Designing a minibinder for a bacterial nicotinate-nucleotide adenylyltransferase

This site mixes aromatic rings, charged side chains and exposed backbone, much of it on loops. A binder must cover the nonpolar surfaces while finding partners for any polar groups it takes out of water. The target is a probable bacterial nicotinate-nucleotide adenylyltransferase, and the binder has 68 residues and three helices.

Target sequence: MSVVGLLGGTFNPVHNGHLQLAEGALIEGGLDSIMFIPAAHPPHKGEFNIIAVQHRLRMLQLAVSGYEYYHVSTLELDRSHPSYTIHTLNTLRDITEIDTVYHFIIGGDAFLEIETWFHWQEVIHTTNFMLAHRSGHAHDDVEFLLVRNGFAPLDDDQKIWKHHQYGNVVRFLICQIDDISSSDIRKLRSSKKPWNHLVPNSVGRYIVNNSLYC

Starting binder: QLLSPERILALIDRFEAEAGSDETREFLRELRRSYLEARASGDDPDRADEAVHMLLSAYAMYRAMDRI

Folding the sequences together gives this model.
């Protein structure tokens, strides 16, 4: 049986916070590997300032280089429109071995919005989650959401919750992740303020060499 | 599994209030206008609900992923 963590993102750019989250999930979840899944494009350009996916893919490949258990998937790159949760999970189940178990790694703040997601009831009943803690969100709000959706704690520390009917799990990650965001890095670089320490060296060189985010 | 029209409109209103640029606020205003027009036409209101709900869900996910 293989246990794989799925870390979806814009990776615009990939940064040290993404790598910290991946390592925390790998260790705390007892995962065999992490699959990084870059998004193709947003439904609207807006404040995202998203660059061509080929650049984001290359930077991600550079960032995970040398990590035996980190892989990059191009699953989302051929989609005509973004659809991350249910479509990605169904596709992975269709193309992988029966013995593979997936855990979807997301922020606790994103999970608090799950009841607004397209097909959210199917998602919450069929998907394992690992929740990153981010500043500004109360653990108690997530626990309340879990209780009202049929989950109960499995362990005394209440880090692992299981659905009483479907058996899928939600895990709270303990790992500390620096408060880094792709949008902050883009703002720092465009404002000519220091940013390079927030990304792997190879990613930083790629950004400079290709004049990205100026 | 679809949000009600009332909740769809409330979500658009919330995202407009939270938007970080005038371009995004205009996008959300146009989305609201197009949604209400599609529902008023009456041909397939459930398809209009589905399409807008999918778009809002994708927008929300992009926003959340970009904050990581």
């Amino acid at each position: 049986m293989s246990v794989v963590g799925l870390l979806g993102g814009t990776f615009n750019p990939v940064h040290n916070g993404h790598l910290q989250l991946a390592e925390g999930a790998l260790i705390e979840g007892g995962l065999d590997s992490i699959m990084f899944i870059p998004a193709a494009h947003p439904p609207h350009k807006g404040e995202f300032n998203i660059i061509a996916v080929q650049h984001r893919l290359r930077m991600l490949q550079l960032a995970v280089s040398g990590y035996e258990y980190y892989h990059v998937s191009t699953l989302e790159l051929d989609r005509s429109h973004p659809s991350y949760t249910i479509h990605t999970l169904n596709t992975l189940r269709d193309i992988t071995e029966i013995d593979t178990v997936y855990h979807f790694i997301i922020g606790g703040d994103a999970f608090l919005e799950i009841e607004t997601w397209f097909h959210w009831q199917e998602v919450i009943h069929t998907t394992n989650f690992m929740l990153a803690h981010r500043s500004g969100h109360a653990h108690d709000d997530v626990e309340f959401l879990l209780v009202r959706n049929g989950f109960a704690p499995l362990d005394d520390d209440q880090k692992i919750w299981k659905h009483h009917q479907y058996g899928n799990v939600v895990r709270f990650l303990i790992c500390q992740i620096d408060d880094i965001s792709s949008s902050d890095i883009r703002k720092l670089r465009s404002s000519k303020k220091p940013w390079n320490h927030l990304v792997p060296n190879s990613v930083g060189r790629y950004i400079v060499n290709n004049s990205l985010y100026c | 599994q679809l949000l009600s029209p009332e909740r769809i409109l409330a979500l658009i209103d919330r995202f407009e209030a939270e938007a970080g640029s005038d371009e995004t606020r205009e996008f959300l205003r146009e989305l609201r206008r197009s949604y209400l027009e599609a529902r008023a036409s009456g041909d397939d209101p459930d398809r209009a609900d589905e399409a807008v709900h999918m778009l809002l869900s994708a927008y929300a996910m992009y926003r959340a992923m970009d904050r990581i």

All structures and binding effects described here are computed, not measured in a laboratory. Each step edits the running best and is compared with it.

1. What happens with L3W + E23L + R63E in the binder? Result: A large predicted destabilization of the complex, so the start remains the running best. Binder L3 rested on target T116, E23 on target H44 and R63 on target F48. The edits add bulk, remove a charge and reverse another, but with no reliable pose for the variant, their effects cannot be separated.

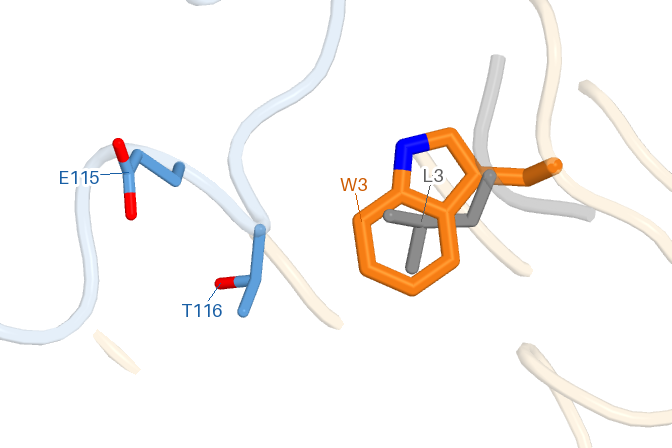
L3W beside target E115 and T116, with the old side chain gray, the new one orange and target residues blue. In every panel, a dashed line is a polar contact in that particular model; the description keeps to bonds found in a majority of the models.

2. How does L3A + A58K fare? Result: Affinity is expected to fall, and the edits are dropped. Shortening the binder's L3 removes its steady contact with target T116. In helix 3, K58 reaches much farther than alanine, hydrogen-bonding to the backbone of target H41 and lying against P42, P43 and P82. The lost leucine contact or the cost of confining a lysine may outweigh these gains.

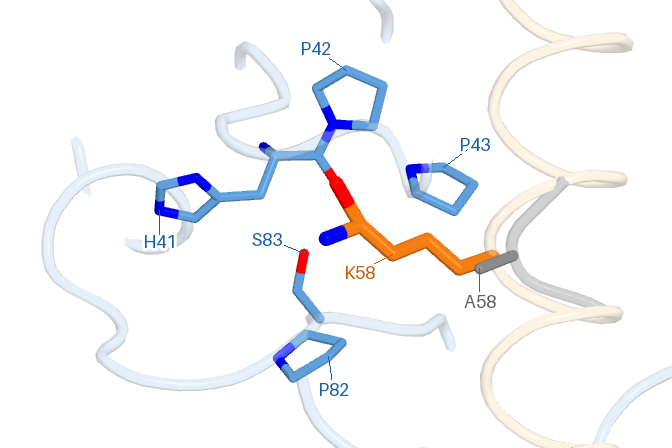
A58K with target H41, P42, P43 and P82.

3. What does Q1N + T24Y + R63S do? Result: It is predicted to destabilize the complex greatly and is not kept. Binder Q1 hydrogen-bonded to target H119, T24 in helix 2 did so to target H44 and E47, and R63 lay on target F48. Tyrosine may be too large to replace threonine against that loop, though no dependable pose emerges to check this.

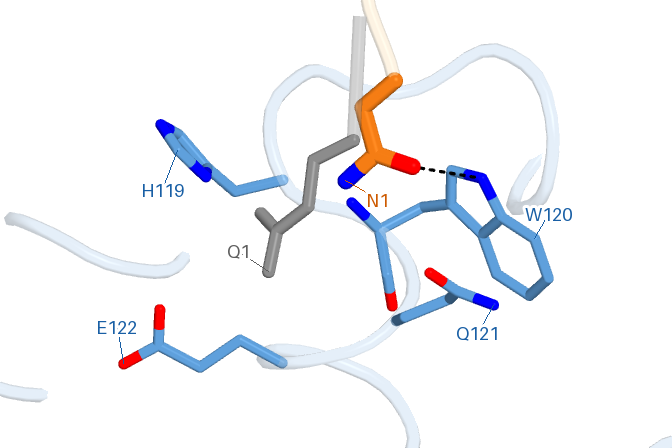
Q1N near target H119, W120, Q121 and E122.

4. What follows from Q1S + Y62E + A64V? Result: Expected affinity drops sharply, leaving the running best unchanged. Binder Q1 touched target H119, and A64 only grazed target A110. Binder Y62 sat among target T10, A39, H41, P42, P43 and F48, with a hydrogen bond to the H41 backbone. The variant cannot be placed with confidence, but putting a charge in this largely nonpolar pocket is the likeliest cause.

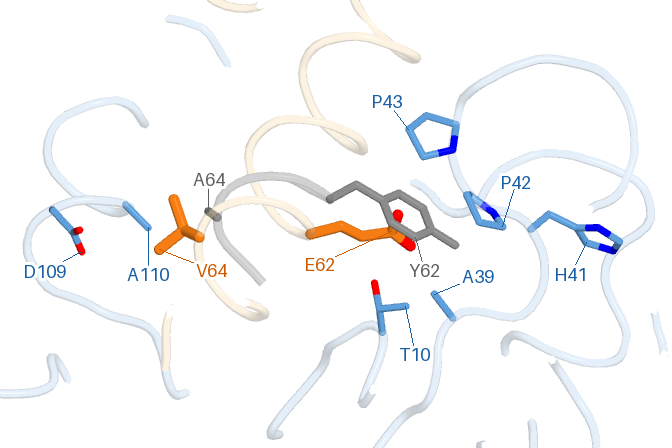
Y62E and A64V with target T10, H41, P42, P43 and A110.

5. What is the effect of M54E + M61L? Result: Predicted stability is essentially unchanged, and neither edit is adopted here. In helix 3, binder E54 keeps methionine's contact with target F118 and adds a hydrogen bond to H87. Binder L61 still meets target W117 but gives up Y84. A gain and a loss may cancel, or both may matter little.

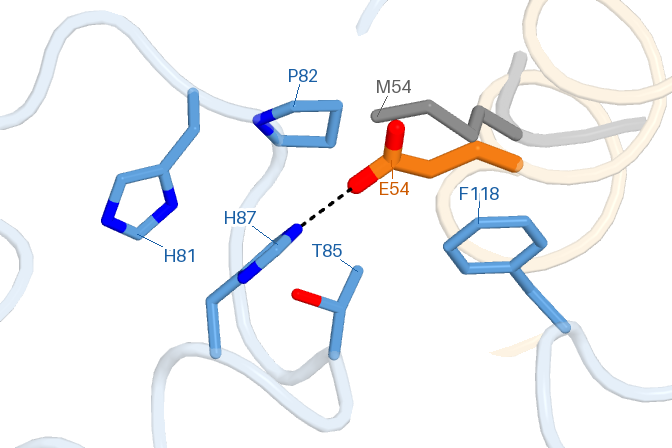
M54E among target P82, H87 and F118.

6. How does the complex respond to H53Q + S57D + I68F? Result: It is predicted to be far less stable, so the edits are discarded. Binder H53 and S57 lay on target F118 and hydrogen-bonded to the backbone of T116 and F118, respectively. The backbone of the binder's terminal I68 bonded to target H15 and S182. Aspartate beside aromatic rings could be costly, as could a bulkier terminus, but the new pose is too uncertain to tell.

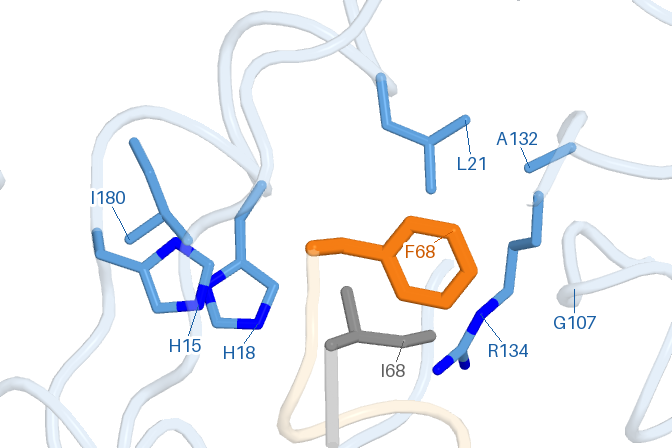
I68F near target H15, H18, L21 and R134.

7. What about L11F + A19Y? Result: The pair is expected to reduce affinity severely and is set aside. Binder L11, in helix 1, only brushed target T116, and A19, in a loop, only brushed target E47. The larger rings yield no trustworthy pose, and those faint original contacts do not explain the loss.

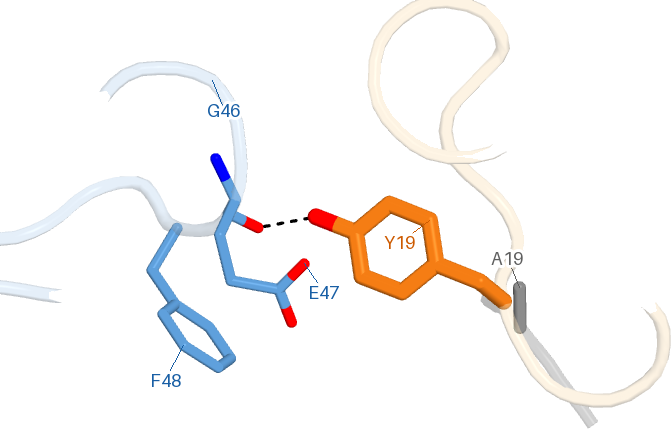
A19Y beside target G46, E47 and F48.

8. Where does L3E + R14H + F27Y lead? Result: The complex is predicted to be destabilized, and the running best stands. Binder E3 loses target T116, while Y27 stays on target H44 as phenylalanine did. The shorter H14 gives up arginine's salt bridge with target E113. Binder R63 now pairs with E113, but binder E18 also lies near that like charge. Binder Q1, L2 and L55 lose contacts too, so the cost may be spread out.

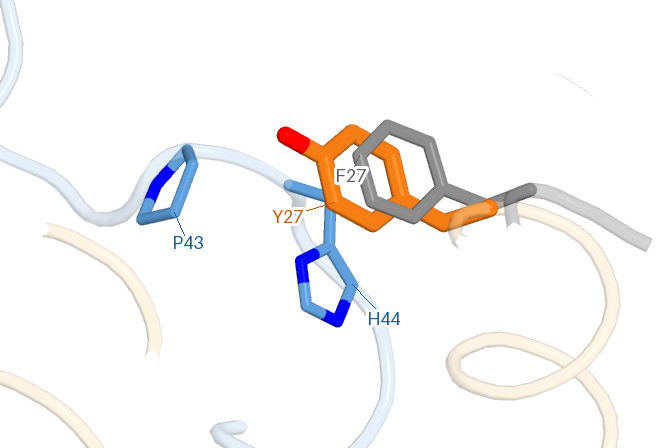
F27Y with target P43 and H44.

9. What comes of D46E + V52T + R67N? Result: A steep fall in affinity is expected, and nothing is carried forward. Binder D46 and V52, in helix 3, had no steady target contact, and R67 bonded to target R134 through its backbone. The variant has no reliable pose, and the old contacts offer little explanation. Threonine and asparagine might weaken the binder's own helix.

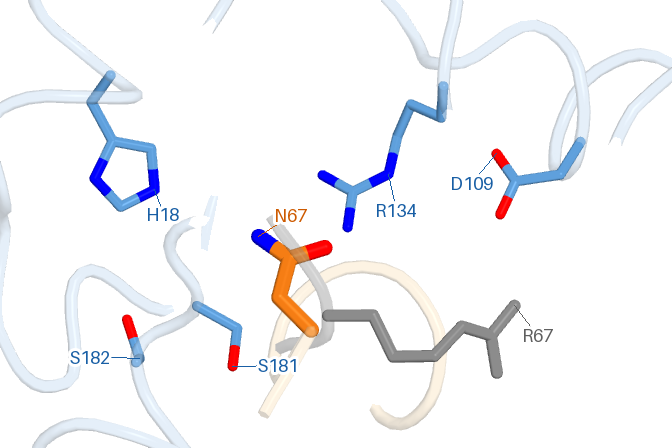
R67N, laid onto the earlier design's pose, near target R134, S181 and S182.

10. How does L2K + H53I compare? Result: The edits are predicted to destabilize the complex heavily and are not retained. Binder L2 and H53 both leaned on target F118. Lysine brings a charge to that ring, and isoleucine has no side-chain group to repeat histidine's hydrogen bond to the target T116 backbone. Either could matter, as the new arrangement is unresolved.

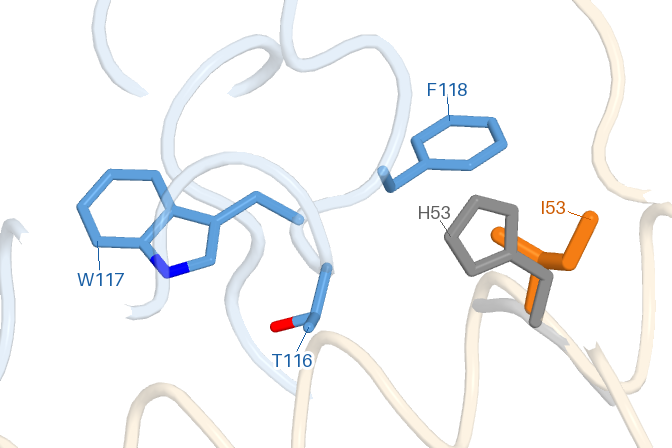
H53I with target T116, W117 and F118.

11. What happens with S57T + I68L? Result: The pair is predicted to stabilize the complex and becomes the running best. Binder T57 adds a methyl group while keeping serine's contacts with target W117 and F118, including the bond to the F118 backbone. Binder L68 now rests on target L21, and its backbone bonds to H15 and H18 instead of H15 and S182. Binder H53 gains a bond to the F118 backbone, while Q1 leaves target H119 and R67 loses its bond to target R134. Closer nonpolar fit at either edited position could explain the gain.

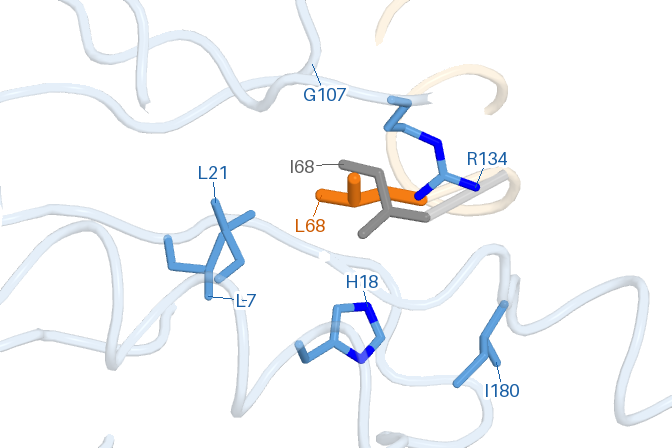
I68L among target L7, H18, L21 and R134.

12. What does L3M + A60F do? Result: It is expected to enhance affinity, and both edits join the running best. Binder M3 preserves the contact with target T116. In helix 3, A60 had no steady partner, whereas F60 lies against target A110, E113 and W117. Covering this unused surface probably outweighs binder L2 leaving target F118, although F60 is not tested alone.

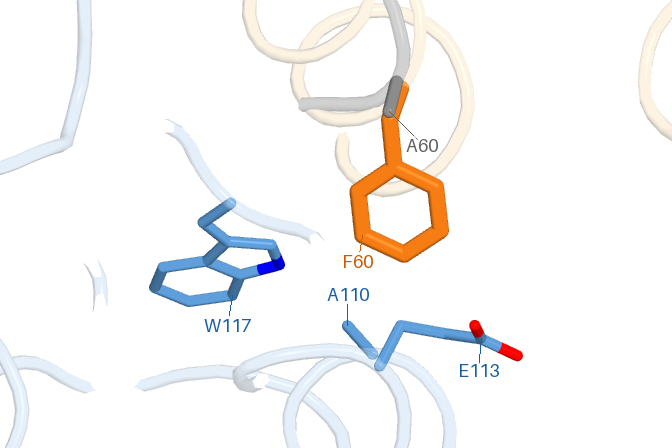
A60F with target A110, E113 and W117.

13. What is the effect of P45L + M54E + Y62W? Result: Predicted stability rises, making this the running best. Binder W62 lacks tyrosine's bond to the target H41 backbone, but its larger ring keeps the surrounding packing and extends to target T10, A40 and I50. Binder E54 again bonds to target H87 and lies against P82 and F118. Position 45 makes no steady target contact before or after. Since M54E brought no net gain alongside M61L in step 5, fuller pocket filling is a plausible, unproven cause.

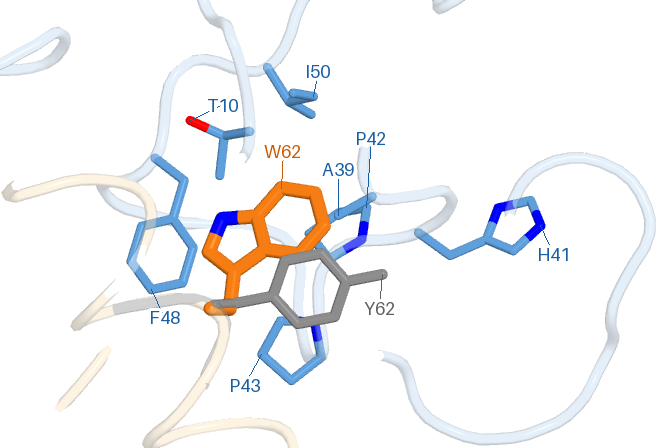
Y62W among target T10, A39, H41, P42, P43, F48 and I50.

14. How does M61F + M65Y fare? Result: Expected affinity stays about level, so both methionines remain. Binder F61 spreads from target W117 to Y84, T85, F104 and I106. Binder Y65 keeps target G8 and G9 but loses Y84, and binder D66 no longer packs against target T10. A broader contact at one position need not improve the whole interface.

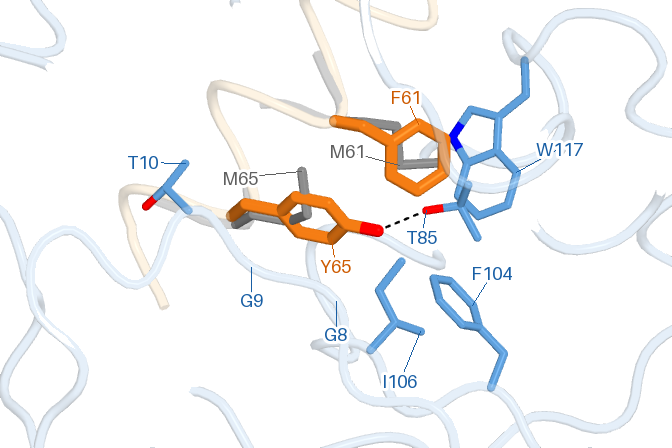
M61F and M65Y with target G8, G9, F104, I106 and W117.

15. What follows from F60S + R63E + R67M? Result: The complex is predicted to be strongly destabilized, and the edits are dropped. Binder S60 scarcely reaches target E113 and W117, which phenylalanine covered. Binder E63, like the arginine before it, barely meets the target, and M67 loses the backbone bond to target R134. Binder G20, S21 and T24 also lose hydrogen bonds to the target's H44–E47 loop. Removing the ring fits the lesson of step 12, but the shift toward negative charge may contribute.

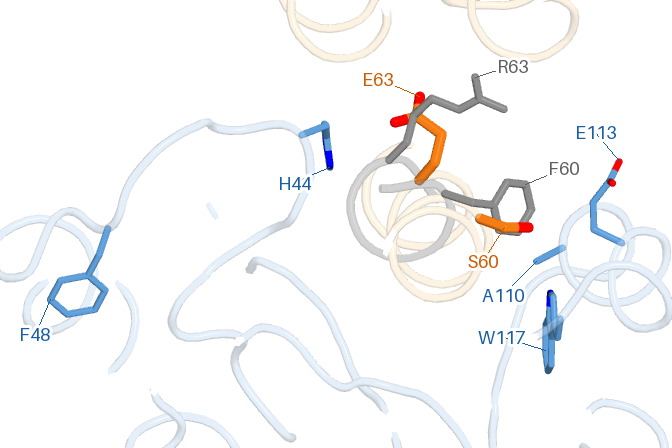
F60S and R63E with target H44, F48, A110, E113 and W117.

16. What comes of R14Q + F27L + M61L? Result: Affinity is expected to be much reduced, and the running best holds. Binder R14 formed a salt bridge with target E113, F27 lay on target H44 and M61 on target W117. No credible pose is found. M61L was tolerated in step 5, so suspicion falls more on the lost charge or the lost ring.

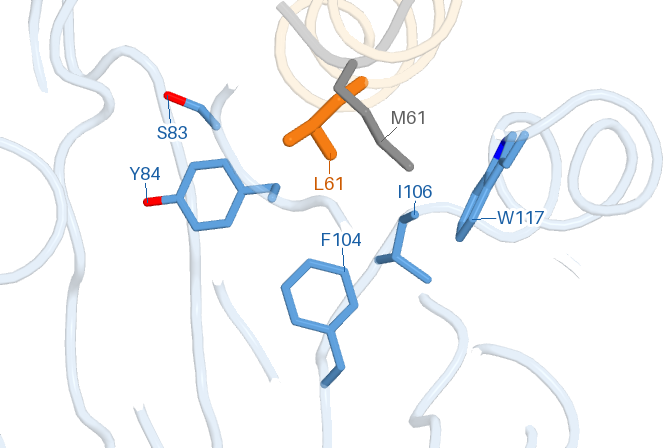
M61L, laid onto the earlier design's pose, near target Y84, F104, I106 and W117.

17. What about F27T + H53V? Result: A large destabilization is predicted, and neither edit is kept. Binder F27 covered target H44, while H53 lay on target W117 and F118 and bonded to the T116 and F118 backbone. Both replacements are smaller, nonaromatic and less suited to helices. Without a reliable pose, lost contacts and weakened helices remain equally possible.

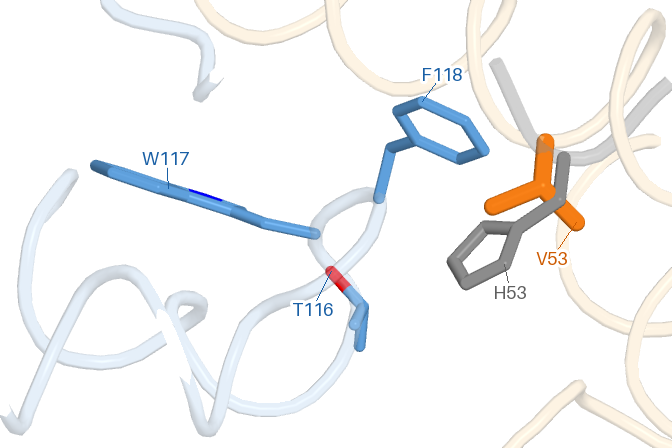
H53V with target T116, W117 and F118.

The best design overall comes from step 13. It carries L3M + P45L + M54E + S57T + A60F + Y62W + I68L, has a confidently modelled interface and is predicted to bind far more strongly than the start.

Final binder: QLMSPERILALIDRFEAEAGSDETREFLRELRRSYLEARASGDDLDRADEAVHELLTAYFMWRAMDRL

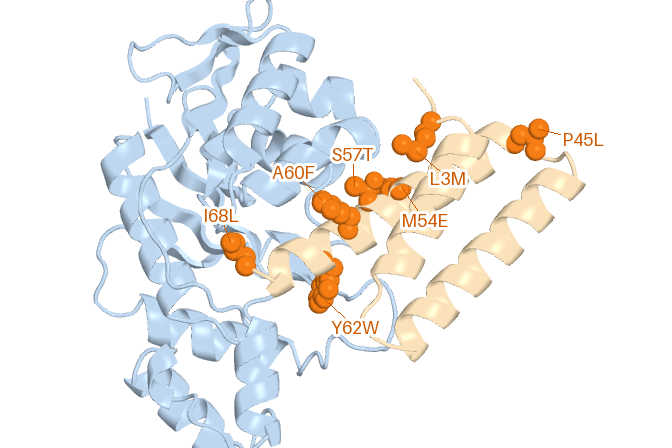
The final complex, with the target pale blue, the binder pale orange and side chains that differ from the start as orange spheres.

The predictions favor an interface carried by binder helix 3. They favor a large aromatic at binder position 62, in the pocket around target P42, P43 and F48, and another at 60, against target A110, E113 and W117. Along the target's T116–F118 stretch, they favor side chains that both pack and hydrogen-bond to backbone: histidine at 53 and a small hydroxyl-bearing residue at 57. Leucine at binder position 68 suits target L21, while 61 appears to accept several nonpolar residues.

Elsewhere on the binder, the favored designs keep leucine or methionine at 3 for target T116, arginine at 14 for target E113, and threonine at 24 and an aromatic at 27 for target H44. Binder D66, paired with target R186, is never varied. The predictions argue against acids at binder positions 57, 62 and 63, replacing H53, and shrinking F27 or F60. Because edits always come in groups, each of these preferences is an inference.